The target is a phage protein from Vibrionaceae, or possibly one domain of it. The binding site is helical, with aromatic and hydrophobic side chains bordered by charged, mostly acidic ones. The binder is a 119-residue nanobody, numbered sequentially along its chain rather than by an antibody scheme. All structures and outcomes here are computed, not measured, with each design judged at its predicted interface.

Target sequence: MSEIIEQIEWLKRQFSSEAKKVRTNARERINYTYYKRVIENTKRKHPNDPLLDGLDVLLFEFYMLAEEYNG

Starting nanobody: QVQLVESGGGLVQAGGSLRLSCAASGYLSSFYVMGWYRQAPGKERELVAGIVIRSGTTYYADSVKGRFTISRDNAKNTVYLQMNSLKPEDTAVYYCAAYNSGDDPAAYWGQGTQVTVSS

A model of the two together, with the target as the first chain:
């Protein structure tokens, strides 16, 4: 399994965990900046890989979740 | 100032189709990702479909794959959601959203458009 696929799957699991915090009204803040950095580093290591476009949508979801929750 | 205006919602019978439009007040190329969220009463808001503006890559929630298609028309600065084979479970307010990630990240939301699917 490629490093990119493993990173995508890990990020999806993290999103599910963060979304659960919103659903259960947990007090922990969502660290959007951390996920942005992880995604940017992955893109830098694998420039022009079309699988990385999926990470752009996931970063969008992290931002929207964080804006709603951390607000 | 960025404005997103949705249109195309309404009442439709199960199995029917609707096309939602999201007109942006500026160029679509000024956004990184655009997409459609929906929220039904008593439920969480969810991303239904998204599109990476630069590449055209699309995303769909599992619940709508094969039935919904997101697309864009750069000349009209408009993003569309074609919704086919509609189910009562698709009933929700649909929101167009746009996102920029750069050094100053920002999100933009439309006002929402109601979609009601009767059985």
């Amino acid at each position: 399994m490629s490093e990119i696929i493993e990173q995508i799957e890990w990020l999806k699991r993290q999103f599910s965990s963060e979304a659960k915090k919103v659903r259960t009204n947990a007090r922990e803040r969502i660290n959007y900046t951390y996920y942005k950095r992880v995604i940017e580093n992955t893109k830098r290591k694998h420039p022009n890989d079309p699988l990385l476009d999926g990470l752009d949508v996931l970063l969008f979801e992290f931002y929207m979740l964080a804006e709603e929750y951390n607000g | 100032q960025v404005q997103l205006v949705e249109s195309g919602g309404g009442l439709v019978q199960a199995g029917g189709s609707l096309r939602l439009s999201c007109a942006a007040s500026g160029y679509l190329s000024s956004f990184y990702v655009m997409g459609w969220y929906r929220q039904a009463p008593g439920k969480e808001r969810e991303l239904v479909a998204g599109i990476v503006i630069r590449s055209g890559t699309t995303y769909y929630a599992d619940s709508v794959k094969g039935r919904f298609t997101i697309s864009r028309d750069n000349a009209k600065n408009t993003v569309y959601l074609q919704m086919n084979s509609l189910k009562p479970e698709d009933t929700a307010v649909y929101y167009c959203a746009a996102y920029n990630s750069g050094d100053d990240p920002a999100a933009y939301w439309g006002q929402g458009t109601q979609v009601t699917v009767s059985s």

At the start, CDR1 and CDR2 meet the target around D53, D56 and V57, while CDR3 reaches target Y32, K36, L59 and Y63. Framework residues help cover target F60 and M64. Each trial modifies the working design, the best one so far.

Trial 1, Y32D in CDR1, is predicted to be advantageous. The binder's tyrosine hydrogen-bonds to target K43 and D56, whereas the aspartate has no stable partner. Binder V52 gains contact with target D53 and binder L47 loses target F60, but these shifts do not clearly explain the gain. Y32D enters the working design.

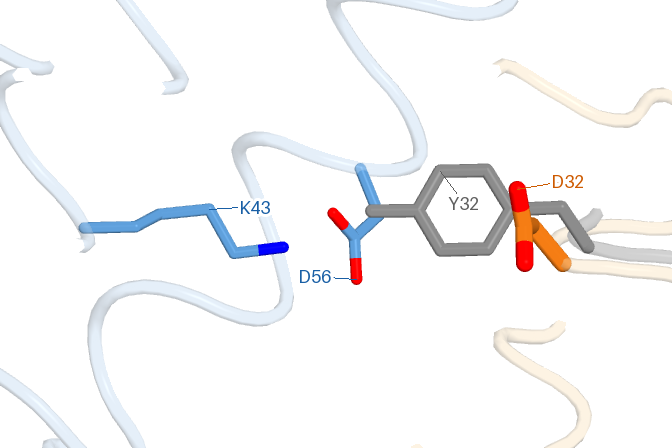
Y32D beside target K43 and D56, with the old side chain gray, the new one orange and target residues blue. Here and below, any dashes link polar atoms that lie close in one sampled model; the text follows the consensus of the predictions, so the two can differ.

In trial 2, V33I in CDR1 decreases predicted affinity. Valine rests against target D56 and F60, and isoleucine also reaches V57. The extra contact does not help, perhaps because the space is already filled, so valine stays.

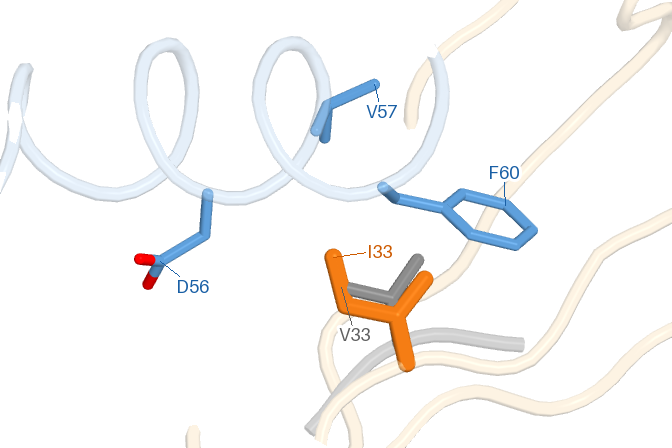
V33I with target D56, V57 and F60.

Trial 3 makes S101K/G102E in CDR3, and predicted affinity increases. Both original residues hydrogen-bond through their backbones to target K36, and only position 101 keeps that bond. Each new side chain lies near a like charge, K101 by target K43 and E102 by target E40. Meanwhile, binder A106 takes over from P105 in packing and backbone bonding to target Y63. This rearrangement may be the benefit, though neither replacement can be credited alone. Both are kept.

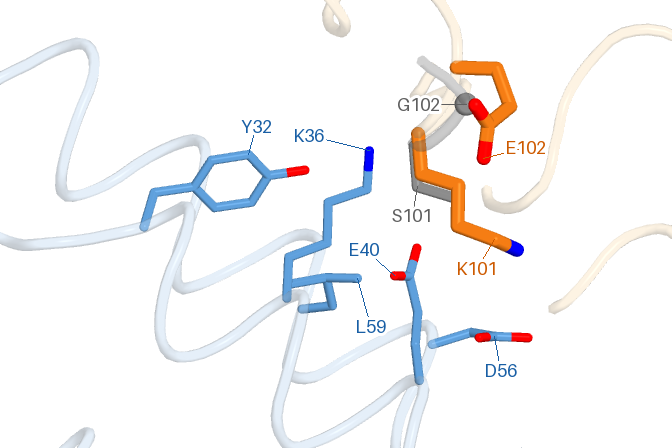
S101K/G102E among target Y32, K36, E40, D56 and L59.

K101R, in trial 4, is predicted to be tolerated, with little change. Arginine keeps the backbone bond to target K36, packs against it and forms a salt bridge with target D56, while still lying near target K43. An exposed salt bridge may barely repay the cost of displacing water. Lysine remains.

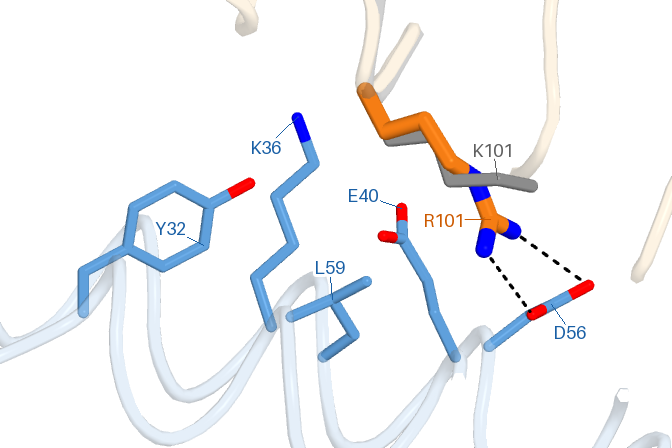
K101R with target Y32, K36, E40, D56 and L59.

Trial 5, A97V/P105I in CDR3, leaves predicted affinity about the same. Valine extends position 97's contact from target F60 to M64, but binder A107 loses M64. Isoleucine only grazes target Y63, as proline does, and framework R45 gains a salt bridge to target E67. The changes appear to balance, and neither replacement is adopted.

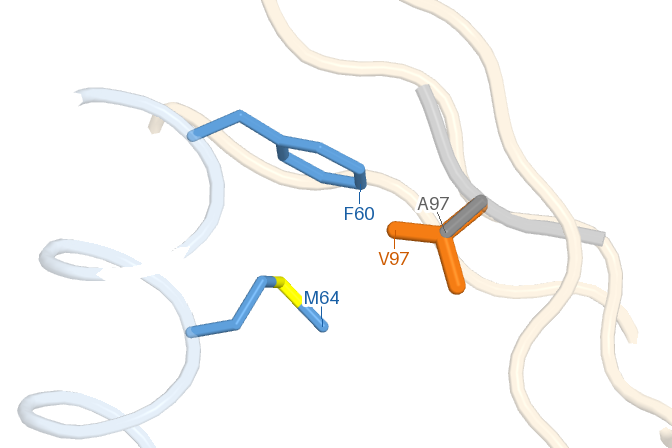
A97V next to target F60 and M64.

In trial 6, the CDR2 pair S55D/T57A is predicted to be damaging. Both original hydroxyl-bearing residues hydrogen-bond to target D53. Those bonds vanish, alanine scarcely reaches D53, and the new aspartate puts a negative charge beside it. A new salt bridge from binder R54 to D53 apparently cannot compensate, and the pair is dropped.

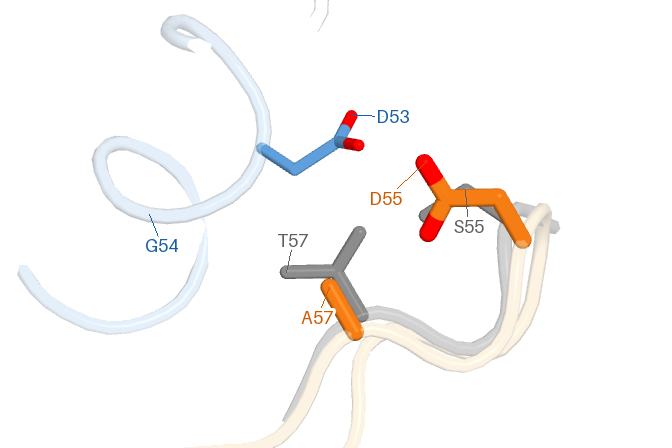
S55D/T57A near target D53 and G54.

With V52I/Y99T in trial 7, predicted affinity decreases sharply. In CDR2, isoleucine presses against target D53, D56 and V57, which valine only brushes. In CDR3, tyrosine covers target L59, F60 and Y63 and hydrogen-bonds to target Y32. Threonine touches F60, Y63 and M64 but gives up L59 and that bond, and the loop's backbone bonds to target K36 and Y63 disappear. Losing the ring plausibly unsettles CDR3, although V52I may contribute. Neither is kept.

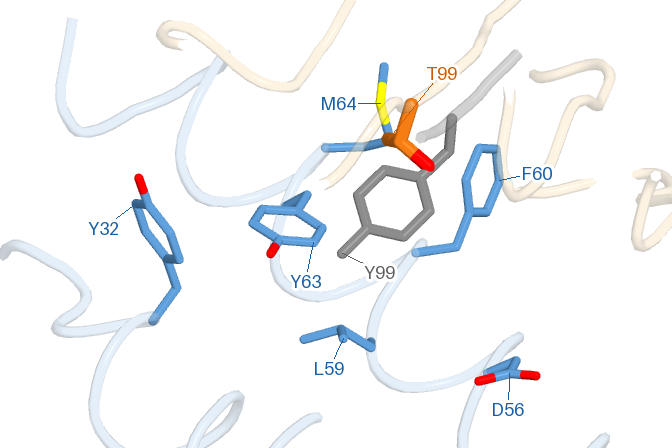
Y99T with target Y32, D56, L59, F60, Y63 and M64.

Trial 8, S55P/A106L, is predicted to be severely damaging. Proline trades serine's hydrogen bond to target D53 for packing. Leucine contacts target Y32 and Y63 but loses alanine's backbone bond to Y63, suggesting that its bulk displaces the loop. Binder K101 and E102 gain salt bridges to target D56 and K36, respectively, yet the pair is set aside.

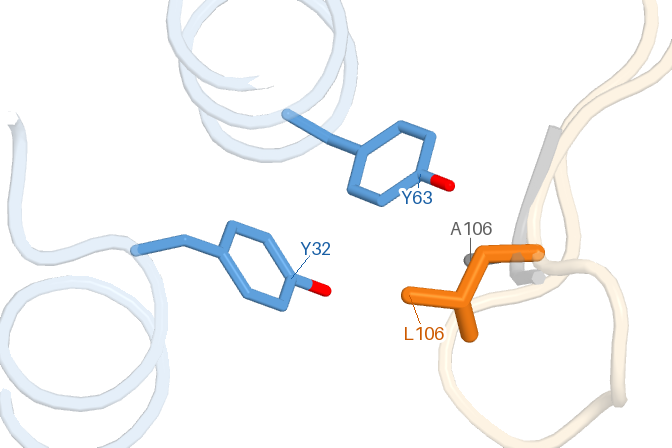
A106L beside target Y32 and Y63.

Trial 9 introduces K101D, and predicted affinity decreases. The backbone bond to target K36 gives way to a salt bridge, and binder E102 picks up the backbone bond instead. Binder A106 releases target Y63 and P105 bonds to it again, largely reversing the rearrangement of trial 3. That reversal may outweigh the attractive charge pair. Lysine stays.

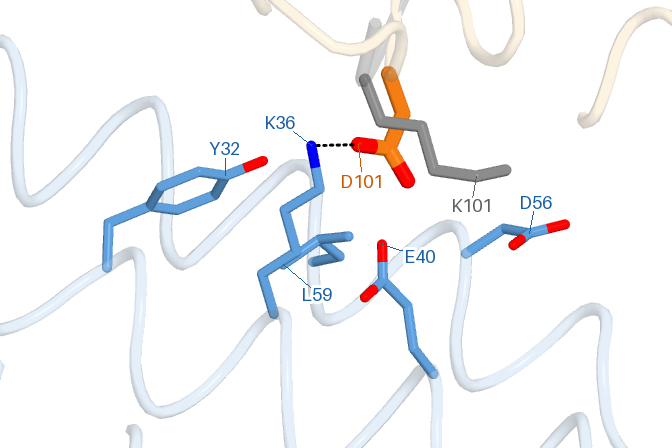
K101D among target Y32, K36, E40, D56 and L59.

S55A/A97T, in trial 10, is predicted to be advantageous. Alanine gives up serine's hydrogen bond to target D53 and touches it only lightly, so that bond seems dispensable. Threonine meets target M64 where alanine meets F60. These contacts do not reveal which replacement helps, and both join the working design.

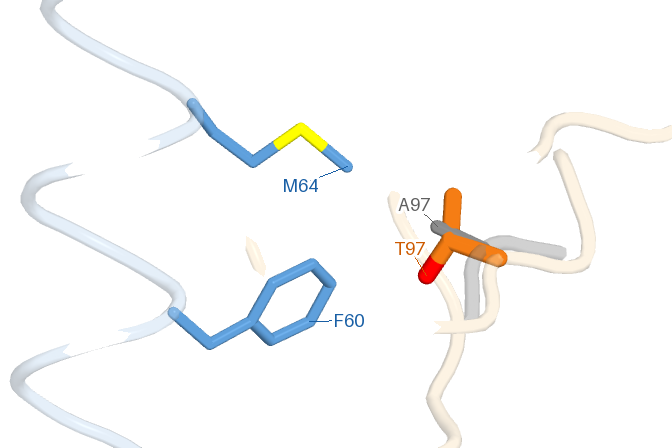
A97T with target F60 and M64.

Trial 11, V33I/A106Y, is predicted to be severely damaging, and the complex cannot be modelled with confidence. Beforehand, binder V33 contacts target D56, V57 and F60, and binder A106 lies against target Y63. Enlarging both may crowd the interface, but there are no reliable new contacts to confirm this. Both are discarded.

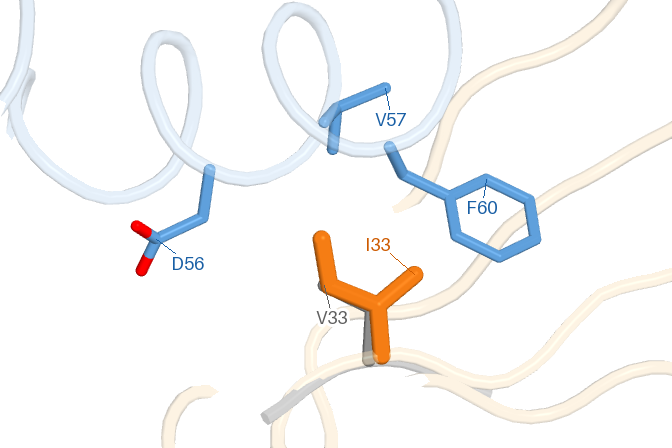
V33I at target D56, V57 and F60.

In trial 12, Y59H/Y99F increases predicted affinity. Histidine in CDR2 preserves tyrosine's contact with target V57. Phenylalanine loses the hydrogen bond to target Y32 but still covers target L59, F60 and Y63, suggesting that the ring matters more than the hydroxyl. The source of the gain is unresolved, and both replacements are carried forward.

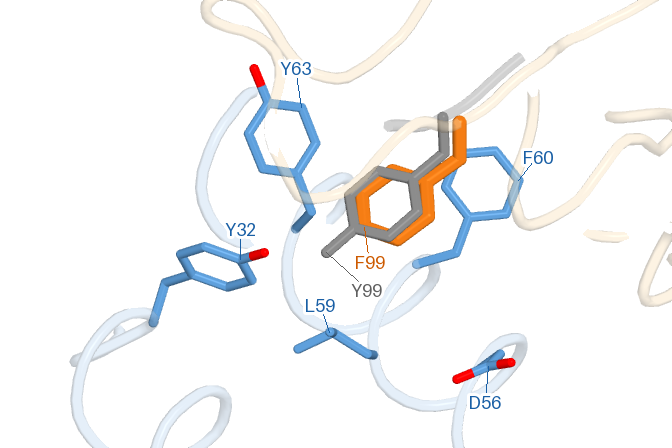
Y99F with target Y32, D56, L59, F60 and Y63.

Predicted affinity decreases steeply in trial 13, V52L/F99W. Leucine leaves target D56 for D53 and V57. Tryptophan keeps phenylalanine's partners, but binder V33, A55 and K101 lose their packing with target V57, D53 and L59, respectively. The larger side chains may push their neighbours away, and the working design is unchanged.

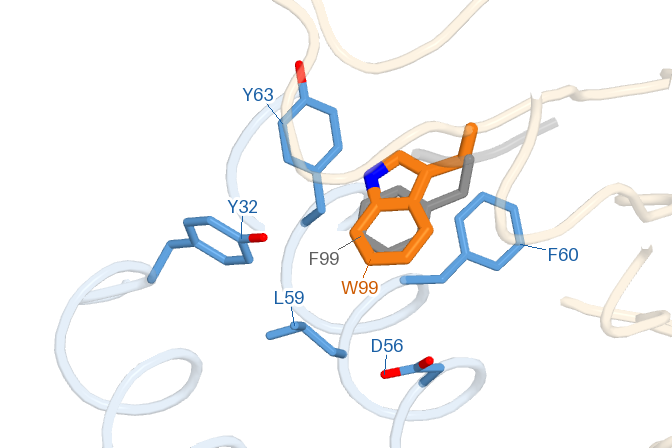
F99W with target Y32, D56, L59, F60 and Y63.

Trial 14 makes A106L alone, which is predicted to be highly damaging. Alanine's backbone bond and close packing with target Y63 shrink to a glancing contact, and binder R45 loses its salt bridge to target E67. Binder K101 gains one to target D56, without rescue. This isolates a cost for leucine, probably because the backbone needs to approach Y63 closely. Alanine stays.

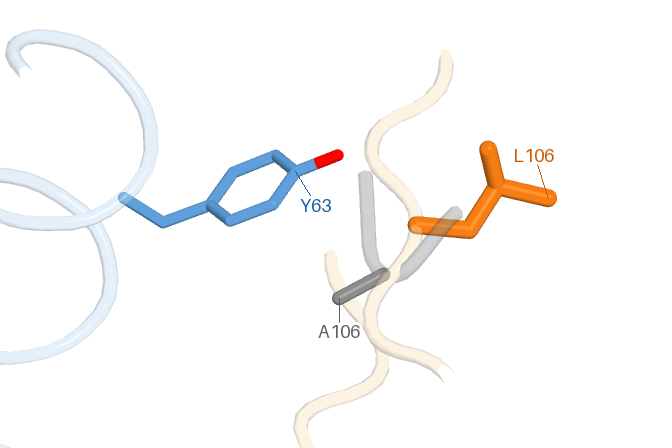
A106L next to target Y63.

For A98V/K101E in trial 15, predicted affinity decreases greatly. In CDR3, valine loses alanine's faint contact with target F60. Glutamate retains lysine's contacts with target K36 and L59 but brings negative charge near target D56. Framework R45 also loses its hold on target M64, E67 and E68. Repulsion and a reshaped loop could both contribute, and neither replacement is retained.

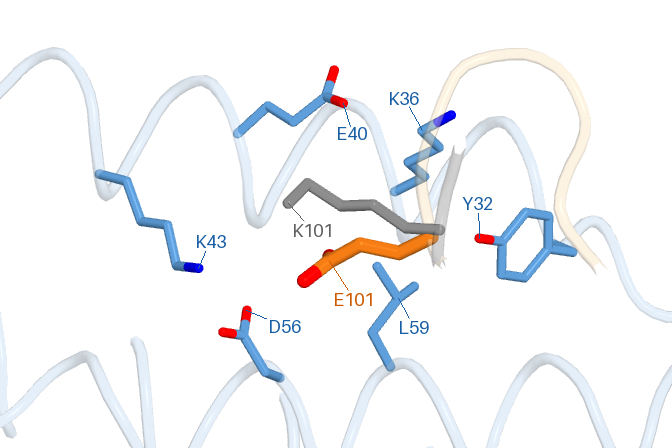
K101E among target Y32, K36, E40, K43, D56 and L59.

Trial 16, R54N/F99I, is predicted to be very damaging. Neither residue at CDR2 position 54 contacts the target consistently. Isoleucine keeps target F60 and Y63 but exchanges L59 for target Y32, and the nanobody shifts. Binder D32 gains polar contacts with target Y32 and K36, while binder V33 loses target D56 and V57. The missing ring is the likelier cause, though it is not isolated. The pair is dropped.

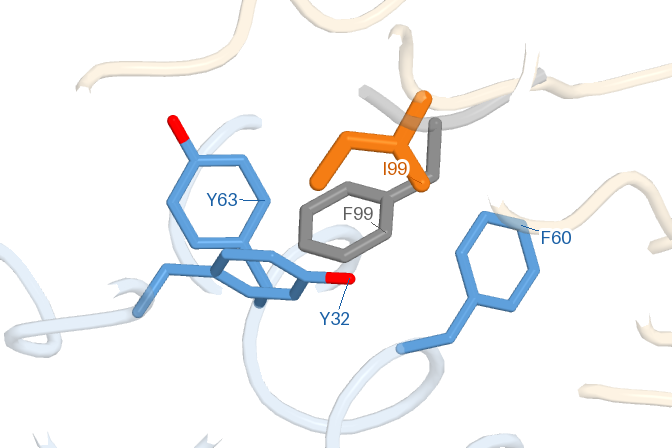
F99I with target Y32, F60 and Y63, the old binder laid onto the new pose.

In trial 17, F99L/E102D is predicted to be severely damaging, with no trustworthy placement of the nanobody. It removes the ring covering target L59, F60 and Y63 and shortens the acidic side chain near target E40. The result fits a need for that ring, but new contacts cannot be read and the two effects cannot be separated. Neither is adopted.

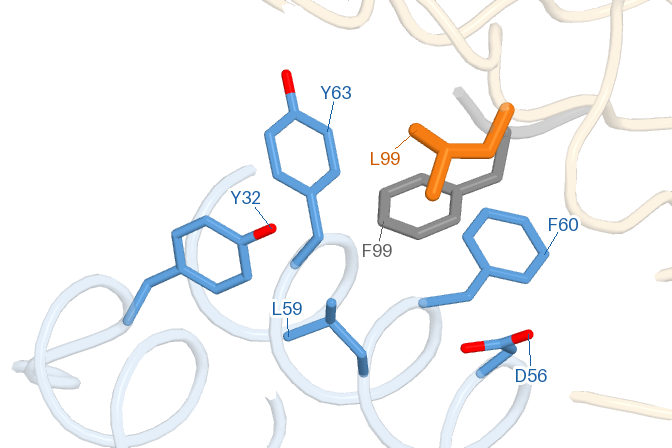
F99L with target Y32, D56, L59, F60 and Y63, the variant laid onto the earlier design's pose.

The best design is that of trial 12, carrying Y32D/S55A/Y59H/A97T/Y99F/S101K/G102E. Its predicted affinity is far higher than the starting nanobody's, and its interface is modelled with confidence.

Final sequence: QVQLVESGGGLVQAGGSLRLSCAASGYLSSFDVMGWYRQAPGKERELVAGIVIRAGTTHYADSVKGRFTISRDNAKNTVYLQMNSLKPEDTAVYYCTAFNKEDDPAAYWGQGTQVTVSS

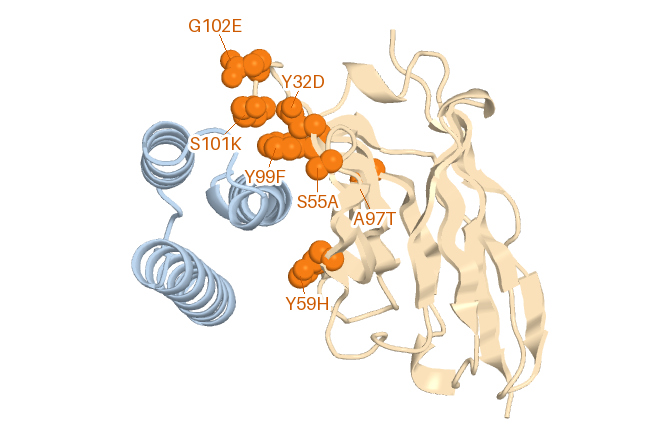
The whole final complex, with the target pale blue, the binder pale orange and side chains that differ from the start as orange spheres.

The predictions favor a binder that covers target L59, F60, Y63 and M64 closely without overfilling the space. Binder position 99 suits phenylalanine or tyrosine. Every variant with a non-aromatic residue or tryptophan there fares much worse, though each carries a second replacement. Alanine at binder 106 keeps the backbone bonded to target Y63, and lysine or arginine at binder 101 accompanies a backbone bond to target K36. Around target D53, D56 and V57, the favored binder residues are compact V33, V52, A55 and T57, alongside H59, with aspartate preferred to tyrosine at binder 32. Binder Y37, T97 and W109 complete the cover of target F60 and M64, while the untested framework residues E44 and R45 pair with target R23 and E67/E68, respectively.

The predictions argue against extra bulk at binder 33 and 106, acidic residues at 101 and, less certainly, larger residues at 52 or an acid at 55. Added salt bridges alone are a poor guide here, since several appear in designs whose predicted affinity stays level or falls.